A leucine on one of the helices of 4-oxalocrotonate tautomerase from Alphaproteobacteria lies where both helices of a 63-residue minibinder meet this target. Around it, the site takes in a neighbouring loop, the target's amino terminus and a helix near its carboxyl end.

Target sequence: MPMINVTAPEGALDQASQDTLLKRATETLLKWEGAPLDNALIRASAWSYYHEVPAQSFYVGGEVAQAPKFRIEITTPEGVLDDQKRAGLVADIGKIVDEVIGKAGAGYNHWVLLSEIKDGGWGVAGGITRLADLRAAAQG

Starting binder sequence: SEKRREFEREKREFEELHEESLRQAREYAADGDDDDDSKDYQIGMLFNMRVLHLRQLRRKYFD

This is the structural model for those sequences.
């Protein structure tokens, strides 16, 4: 059930770099959630979007920015990640961003924002999905 | 009918995928270092997807 939203100014990444970022970010998120990475249905449950804003609509310090920066928002159900898993996830995302952007783009260039959806706030195909119900179904 | 046959085919295809996915998830859970809550979350999602998929499949063919 996790979701990733990446927001960046237009032209910040080419298509191949976007694909790599979202693929690798999804895989590391699934890893920190304790998921098998080659499980087709678990991968299908992880959604991500790459959002572009017009280049002149991104501001830093109140001014139109001269270099791109990335906002990476990760959403999970409340209770799926703990503090240690969140720290590991942020560190791995940082490595992925650095590799994708390359040496020329290195620096203070991205934020990772981690949000949790309170129990009862996540609808799947017209029904509310609750973490406790998922865990109970697993036990049988 | 042709609708019933198509429904049963799609249902079987998904159940085969789901059975393999569940087997993999349980095997991973048995071998991994992850806590029980993380394992139960992943396995629980697979059961939930099965229930929701069957409901949507019935609507596709019979509603």
């Amino acid at each position: 059930m996790p979701m990733i939203n990446v927001t960046a100014p237009e032209g910040a990444l080419d298509q191949a770099s976007q694909d790599t970022l979202l693929k690798r970010a999804t895989e590391t998120l699934l890893k920190w959630e304790g998921a098998p990475l080659d499980n087709a249905l678990i991968r299908a449950s992880a959604w991500s979007y790459y959002h572009e804003v017009p280049a002149q609509s991104f501001y830093v310090g109140g001014e139109v920015a001269q270099a791109p920066k990335f906002r990476i928002e990760i959403t999970t159900p409340e209770g799926v990640l703990d503090d240690q898993k969140r720290a590991g996830l942020v560190a791995d995302i940082g490595k992925i961003v650095d590799e994708v952007i390359g040496k020329a783009g290195a620096g203070y260039n991205h934020w990772v924002l981690l949000s949790e959806i309170k129990d009862g706030g996540w609808g799947v195909a017209g029904g509310i999905t609750r973490l406790a119900d998922l865990r109970a179904a697993a036990q049988g | 009918s042709e609708k019933r046959r198509e429904f049963e085919r799609e249902k079987r295809e998904f159940e085969e995928l789901h059975e393999e996915s569940l087997r993999q998830a349980r095997e991973y859970a048995a071998d991994g270092d992850d806590d029980d809550d993380s394992k139960d979350y992943q396995i629980g999602m697979l059961f939930n997807m099965r229930v929701l998929h069957l409901r949507q499949l019935r609507r596709k063919y019979f509603d």

That leucine, target Leu41, is surrounded by binder Phe14, Leu17, His18 and Ser21 from the first helix and Leu46 and Met49 from the second. The second helix also runs along target Leu131 to Gln139. All structures and effects described here are computed, and none has been confirmed by experiment. Each round alters the parent sequence, the best design so far, and is compared with it.

The first round puts leucine in place of binder Met45, and predicted affinity rises. The methionine, in the second helix, rests against target Met1, and the leucine keeps that contact while also reaching target Leu134. A branched hydrophobic side chain may fill this space better, enough to offset binder Tyr41 leaving target Pro77 and binder Asn48 losing its hydrogen bond to target Thr129. Leu45 enters the parent sequence.

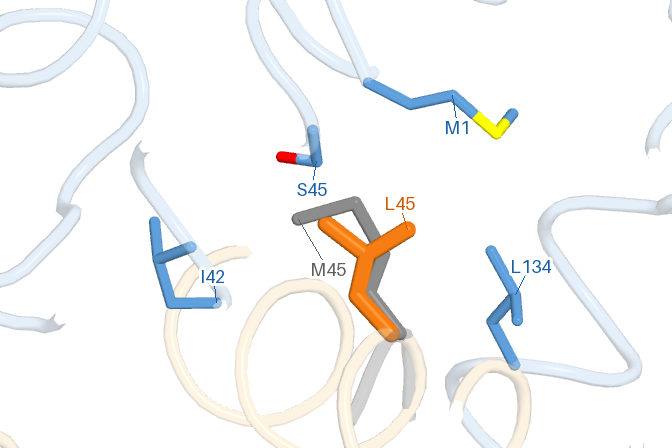
Leucine (orange) in place of binder Met45 (gray), with target Met1, Ile42, Ser45 and Leu134 in blue. In every panel, a dashed line is a polar contact in that particular model; the text follows the consensus of the predictions, so the two can differ.

Asparagine in place of Gln24, in the binder's first helix, is predicted to strengthen binding. The glutamine only grazes the target loop at Asp38 and Asn39, whereas the asparagine hydrogen-bonds to both and lies against Asn39. Being shorter by a methylene, it probably holds its amide at a more suitable distance. The substitution is kept.

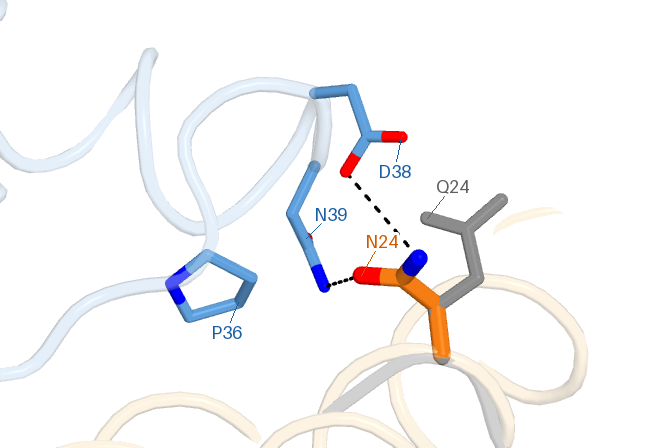
Asparagine in place of binder Gln24, beside target Pro36, Asp38 and Asn39.

With valine in place of Ile43 in the binder's second helix, predicted affinity falls sharply. Either side chain contacts target Ala138, but binder Asn24 loses its hydrogen bond to target Asp38, and binder Asp34 parts from target Gly34. The smaller residue may let the binder settle differently, although the local contacts do not explain so large an effect. Ile43 stays.

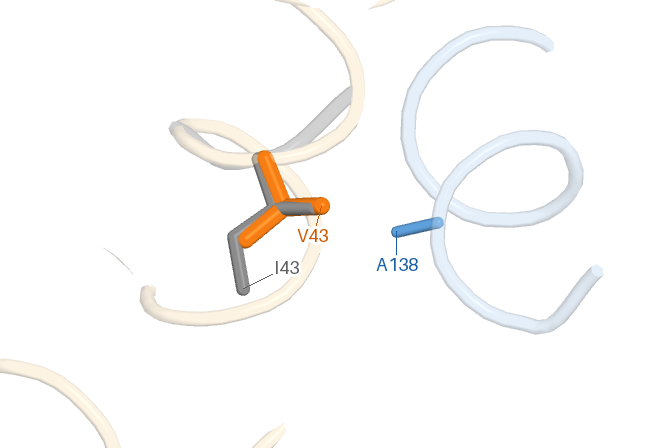
Valine in place of binder Ile43, beside target Ala138.

The fourth round combines phenylalanine in place of binder Tyr28, lysine in place of Phe47 and glutamine in place of Asn48, and is predicted to stabilize the complex. Phe28 covers target Ala35 and Pro36 as the tyrosine does. Lys47 preserves the contacts with target Ala137 and Ala138 and adds hydrogen bonds to the backbone of Ala137 and Gly140, a plausible fit for an amine near exposed carbonyls at a helix end. Gln48 stays against target Leu134 and restores the bond to Thr129. Binder Asp35 loses its salt bridge to target Lys85, and binder Gln42 its bond to the backbone of target Glu33. All three substitutions are carried forward, their separate contributions unknown.

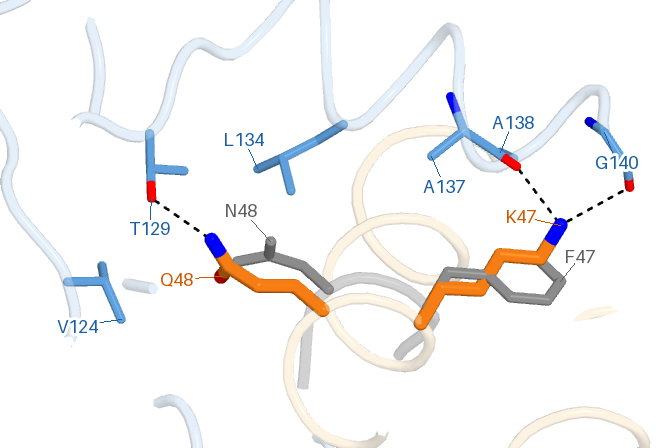
Lysine in place of binder Phe47 and glutamine in place of Asn48, with target Thr129, Leu134, Ala137, Ala138 and Gly140.

Tyrosine in place of binder His18 is predicted to be tolerated, with essentially no change in binding. The larger ring only skims target Leu41, against which the histidine sits closely. Meanwhile binder Asn24 reaches target Pro36 and binder Asp35 regains its salt bridge, so gains and losses may cancel. The parent sequence keeps His18.

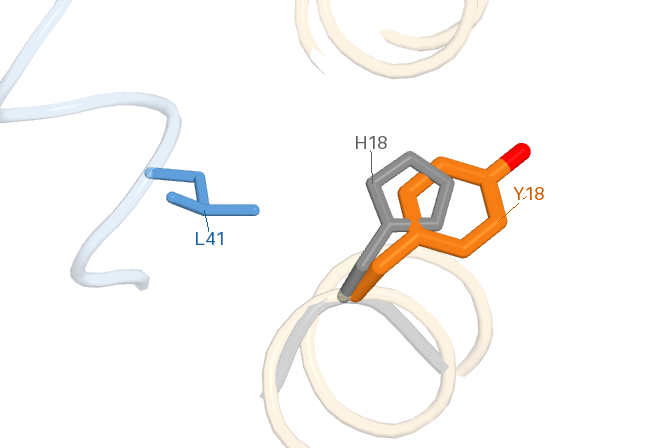
Tyrosine in place of binder His18, beside target Leu41.

Glycine in place of binder Asn24 is predicted to weaken binding. With no side chain, the position gives up its hydrogen bonds to target Asp38 and Asn39 and has no stable contact left, and glycine also tends to loosen a helix. The Asp35 salt bridge returns here too, but apparently does not compensate. Asn24 is retained.

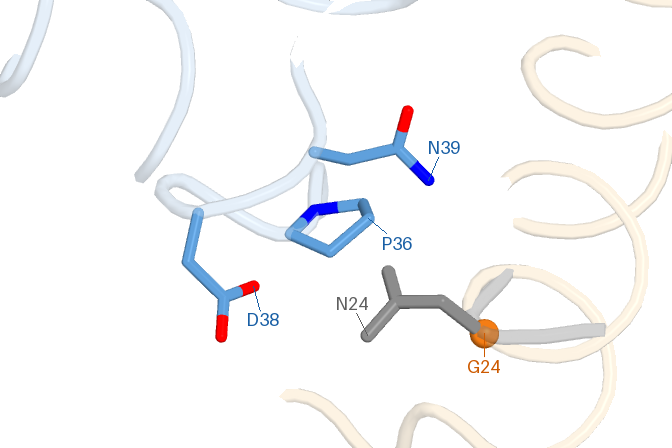
Glycine in place of binder Asn24, near target Pro36, Asp38 and Asn39.

The seventh round places glutamine at binder position 24, valine in place of Tyr41 and phenylalanine in place of Gln42, and is predicted to impair binding. Gln24 again scarcely reaches the target loop. Binder Tyr41 hydrogen-bonds to the backbone of target Met1 and nestles among Val80, Leu131 and Leu134, all of which the small valine exchanges for a contact with Arg135. Phe42 spreads over target Glu33 to Pro36 and Ile42, but any benefit is outweighed in this combination, which is set aside.

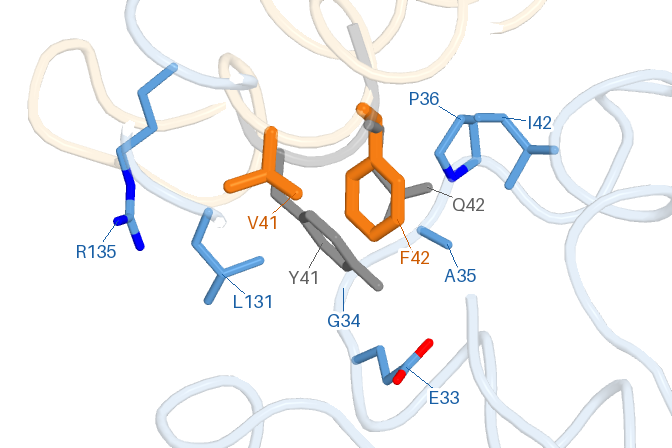
Valine in place of binder Tyr41 and phenylalanine in place of Gln42, with target Glu33 to Pro36, Ile42, Leu131 and Arg135.

Alanine in place of binder Ser21, phenylalanine in place of Gln42 and serine in place of Gly44 are together predicted to be highly damaging. Ala21 keeps the backbone hydrogen bond to target Asn39 but cannot make the side-chain one. Phe42 covers the same loop as before, and Ser44 presses against target Leu134. Binder Asp37 and Asp40 lose their respective hydrogen bonds to target Arg135 and Gln139, suggesting that added bulk shifts the second helix. None of the three is adopted.

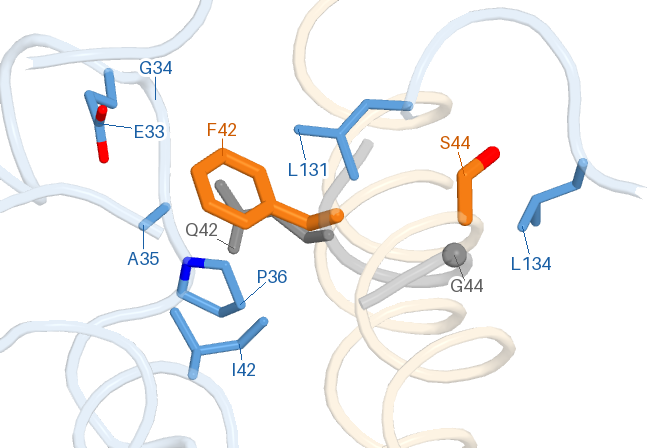
Phenylalanine in place of binder Gln42 and serine in place of Gly44, with target Glu33 to Pro36, Ile42 and Leu134.

In the ninth round the binder takes alanine in place of Asp34, asparagine in place of Lys39 and isoleucine in place of Leu54, a set predicted to be advantageous. Asp34, in the loop between the binder's helices, forms a salt bridge with target Lys85 but also lies near the negatively charged target Asp82. Alanine removes that like-charge pairing and settles against target Gly34, while binder Asp35 takes up the bridge. Binder Asn39 only brushes Gly34, and position 54 stays clear of the target. Relief of repulsion is a plausible but unisolated cause, and all three join the parent sequence.

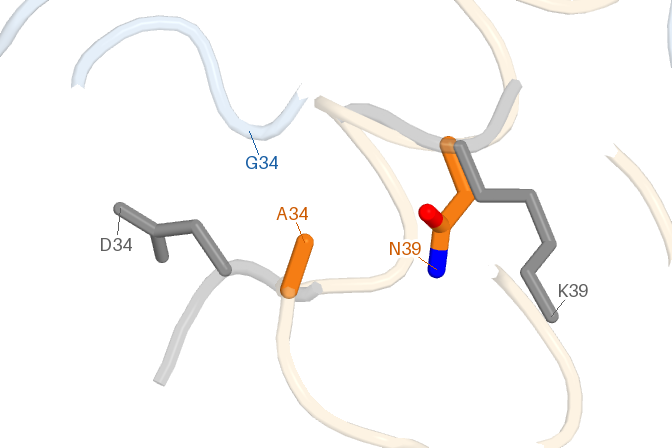
Alanine in place of binder Asp34 and asparagine in place of Lys39 near target Gly34, with the old binder laid onto the new pose.

Predicted affinity falls with lysine in place of binder Glu20, valine in place of Ile43 and histidine in place of Gln48. Position 20 does not engage the target, Val43 still meets target Ala138, and His48 reproduces the glutamine's contacts with Thr129 and Leu134. Binder Lys47 trades its nonpolar contact with target Ala137 for a backbone bond to Ala138. These contacts explain little, though the valine is a suspect given its effect alone. The parent sequence is unchanged.

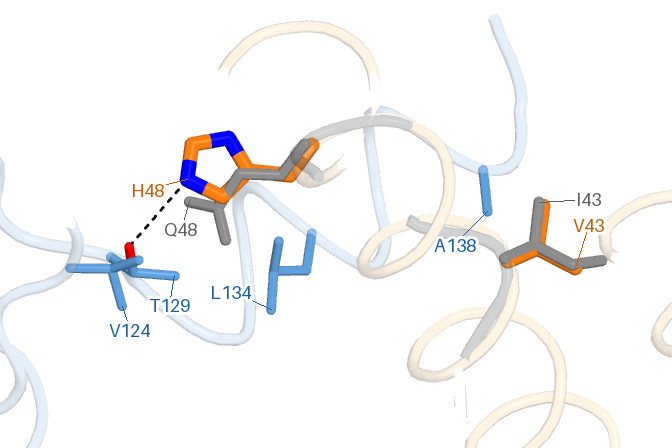
Histidine in place of binder Gln48 and valine in place of Ile43, with target Thr129, Leu134 and Ala138.

Valine in place of binder His18, methionine in place of Ala34 and asparagine in place of Leu46 are predicted to destabilize the complex severely. Val18 hardly reaches target Leu41, while Met34 keeps the contact with target Gly34. Asn46 loses target Ile42 and sets a polar amide against Leu41. Since tyrosine at position 18 also loosens that contact without penalty, the loss of Leu46 is a reasonable suspect. The set is discarded.

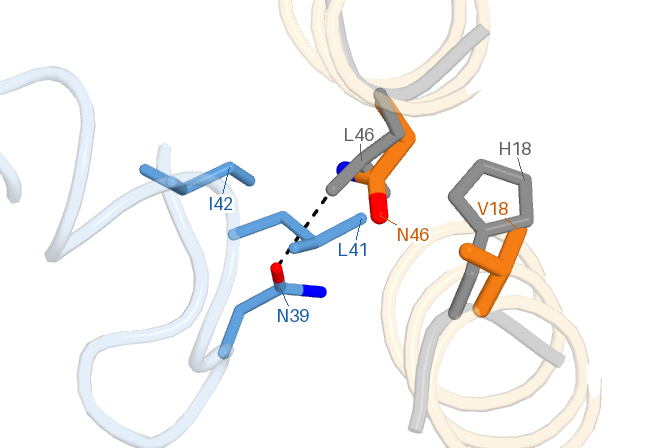
Asparagine in place of binder Leu46 and valine in place of His18, with target Asn39, Leu41 and Ile42.

The twelfth round introduces tyrosine in place of binder Asn24, threonine in place of Asn39 and arginine in place of Leu52, and predicted affinity drops steeply. Tyr24 forfeits the hydrogen bond to target Asn39, and binder Thr39 has no lasting contact. Arg52 bonds to target Thr129 and the backbone of Val124, but gives up the leucine's contact with Ala125. The new bonds may not repay the cost of bringing a charge onto this nonpolar patch, and the changes are not kept.

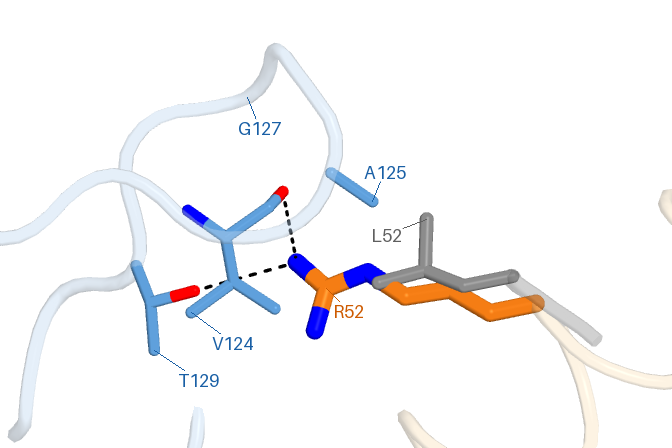
Arginine in place of binder Leu52, with target Val124, Ala125, Gly127 and Thr129.

Arginine in place of binder Glu10, leucine in place of Asp33 and alanine in place of Leu52 are predicted to weaken binding. Positions 10 and 33 have no consistent target contact before or after. Alanine is too short to cover target Val124 and only grazes Ala125, and binder Lys47 loses its nonpolar contacts with target Ala137 and Ala138. The truncation at position 52 seems the likeliest cause, and the parent sequence stands.

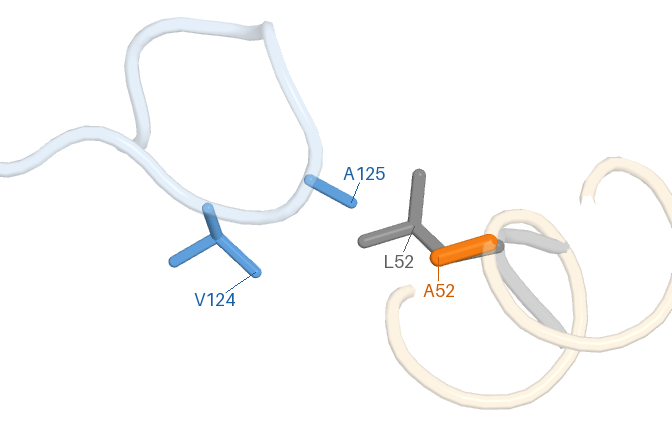
Alanine in place of binder Leu52, near target Val124 and Ala125.

Next come glutamate in place of binder Phe28, glycine in place of Ser38 and isoleucine in place of Gln48, which are predicted to impair binding greatly. The aromatic ring spans target Gly34, Ala35 and Pro36, whereas the charged glutamate meets only Pro36. Gly38 cannot hydrogen-bond to target Lys85, nor Ile48 to Thr129, although the isoleucine adds a contact with Ala137. Each substitution removes an interaction, so the cost may be shared, and none is retained.

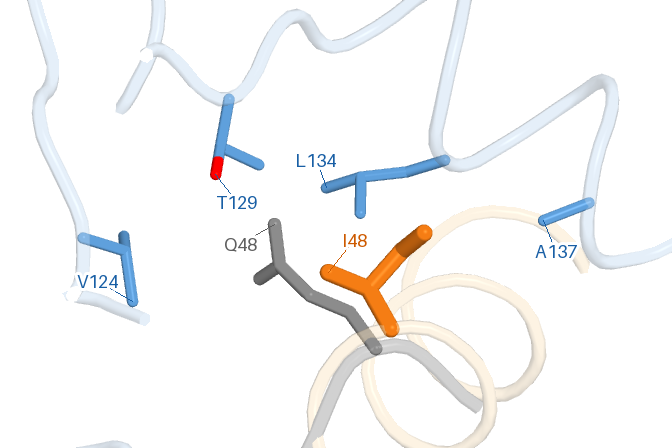
Isoleucine in place of binder Gln48, with target Val124, Thr129, Leu134 and Ala137.

With glutamate in place of both binder Asp37 and Asp40, and lysine in place of Ile43, the complex is predicted to be strongly destabilized. Glu37 loses the backbone hydrogen bond and close contact with target Arg135, despite carrying the same charge as aspartate. Glu40 preserves the contacts with target Arg135, Ala138 and Gln139, and Lys43 still meets Ala138. Altered geometry at the start of the second helix, or the loss of isoleucine, could be responsible. The parent residues stay.

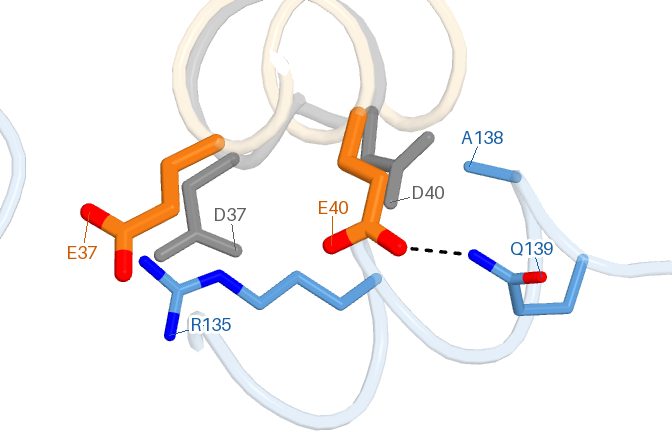
Glutamate in place of binder Asp37 and Asp40, with target Arg135, Ala138 and Gln139.

Glutamate in place of binder Gln42, on its own, is predicted to be very damaging. The side chain has nearly the same shape and still lies against target Ala35 and Ile42, but now brings a negative charge close to target Glu33. Binder Phe28 and Ala34 both lose touch with target Gly34, consistent with repulsion pushing this region apart. Gln42 is kept.

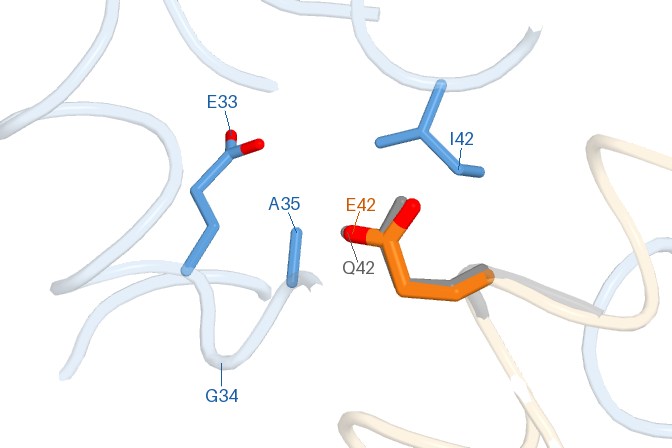
Glutamate in place of binder Gln42, with target Glu33, Gly34, Ala35 and Ile42.

The seventeenth round sets phenylalanine in place of binder Leu17, asparagine in place of Gly44 and histidine in place of Met49, and predicted affinity falls drastically. In the parent sequence, Leu17 and Met49 flank target Leu41, and Gly44 passes close to target Leu134 and Ala138. The variant cannot be placed reliably on the target, so its contacts are unknown and crowding is only a conjecture. It is not carried forward.

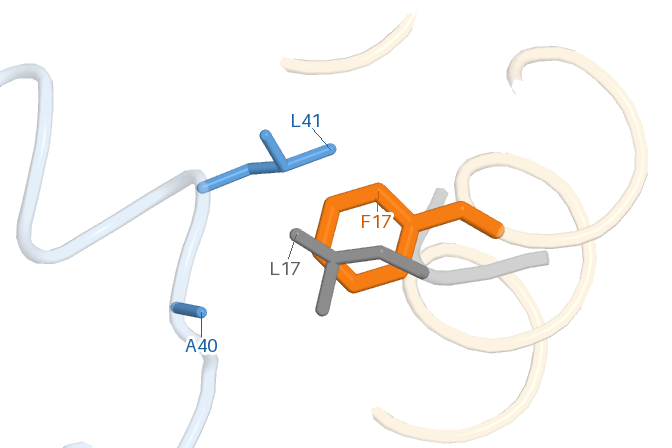
Phenylalanine in place of binder Leu17, with target Ala40 and Leu41.

Phenylalanine in place of binder Leu45 is predicted to impair binding. The ring keeps the leucine's present contacts with target Met1 and Ser45 and adds Leu134, but binder Gln48 loses its bond to target Thr129, and Lys47 its nonpolar contact with target Ala137. A rigid ring may displace these neighbours, so reaching Leu134 is apparently not sufficient. Leu45 stays.

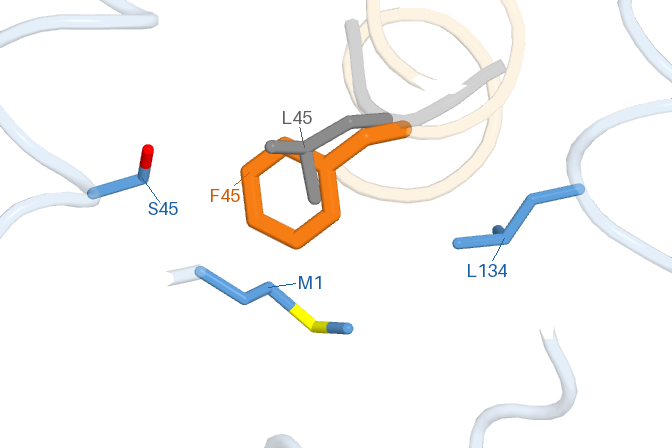
Phenylalanine in place of binder Leu45, with target Met1, Ser45 and Leu134.

The best design overall is that of the ninth round, carrying Asn24, Phe28, Ala34, Asn39, Leu45, Lys47, Gln48 and Ile54. It is predicted to bind far more strongly than the starting binder, and its interface is modelled with confidence.

Final binder sequence: SEKRREFEREKREFEELHEESLRNAREFAADGDADDDSNDYQIGLLKQMRVLHIRQLRRKYFD

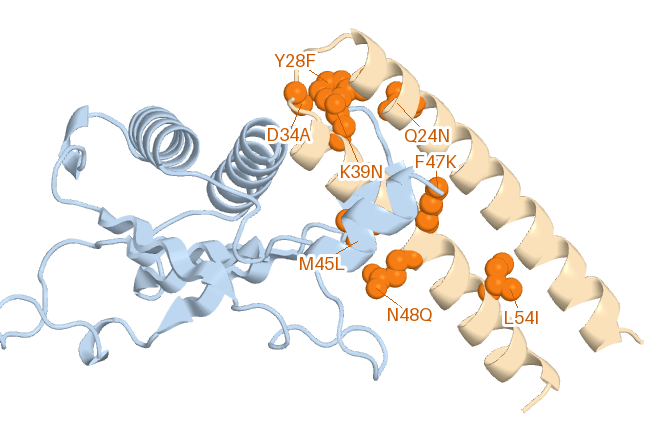
The whole final complex, with the target in pale blue, the binder in pale orange and the side chains that differ from the start as orange spheres.

For this target, the predictions favor a well-fitted hydrophobic centre edged by polar contacts. Single substitutions give the clearest guidance: leucine at binder position 45 against target Met1, isoleucine at 43 against target Ala138, asparagine at 24 for target Asn39, and neutral glutamine at 42 near target Glu33. Position 18 accepts histidine or tyrosine.

Evidence from combined substitutions is less certain. It favors binder Leu17, Leu46 and Met49 around target Leu41, an aromatic ring at 28 over target Gly34 to Pro36, tyrosine at 41 among target Val80, Leu131 and Leu134, and leucine at 52 on target Val124 and Ala125. At the edges, the preferred design pairs binder Ser21 with target Asn39, Asp35 and Ser38 with Lys85, Asp37 with Arg135, Asp40 with Gln139, Lys47 with the backbone of Ala137 and Gly140, and Gln48 with Thr129. The predictions argue against negative charge at binder position 42, valine at 43 and phenylalanine at 45, and more tentatively against an acid at 34, a polar residue at 46 or any side chain at 44.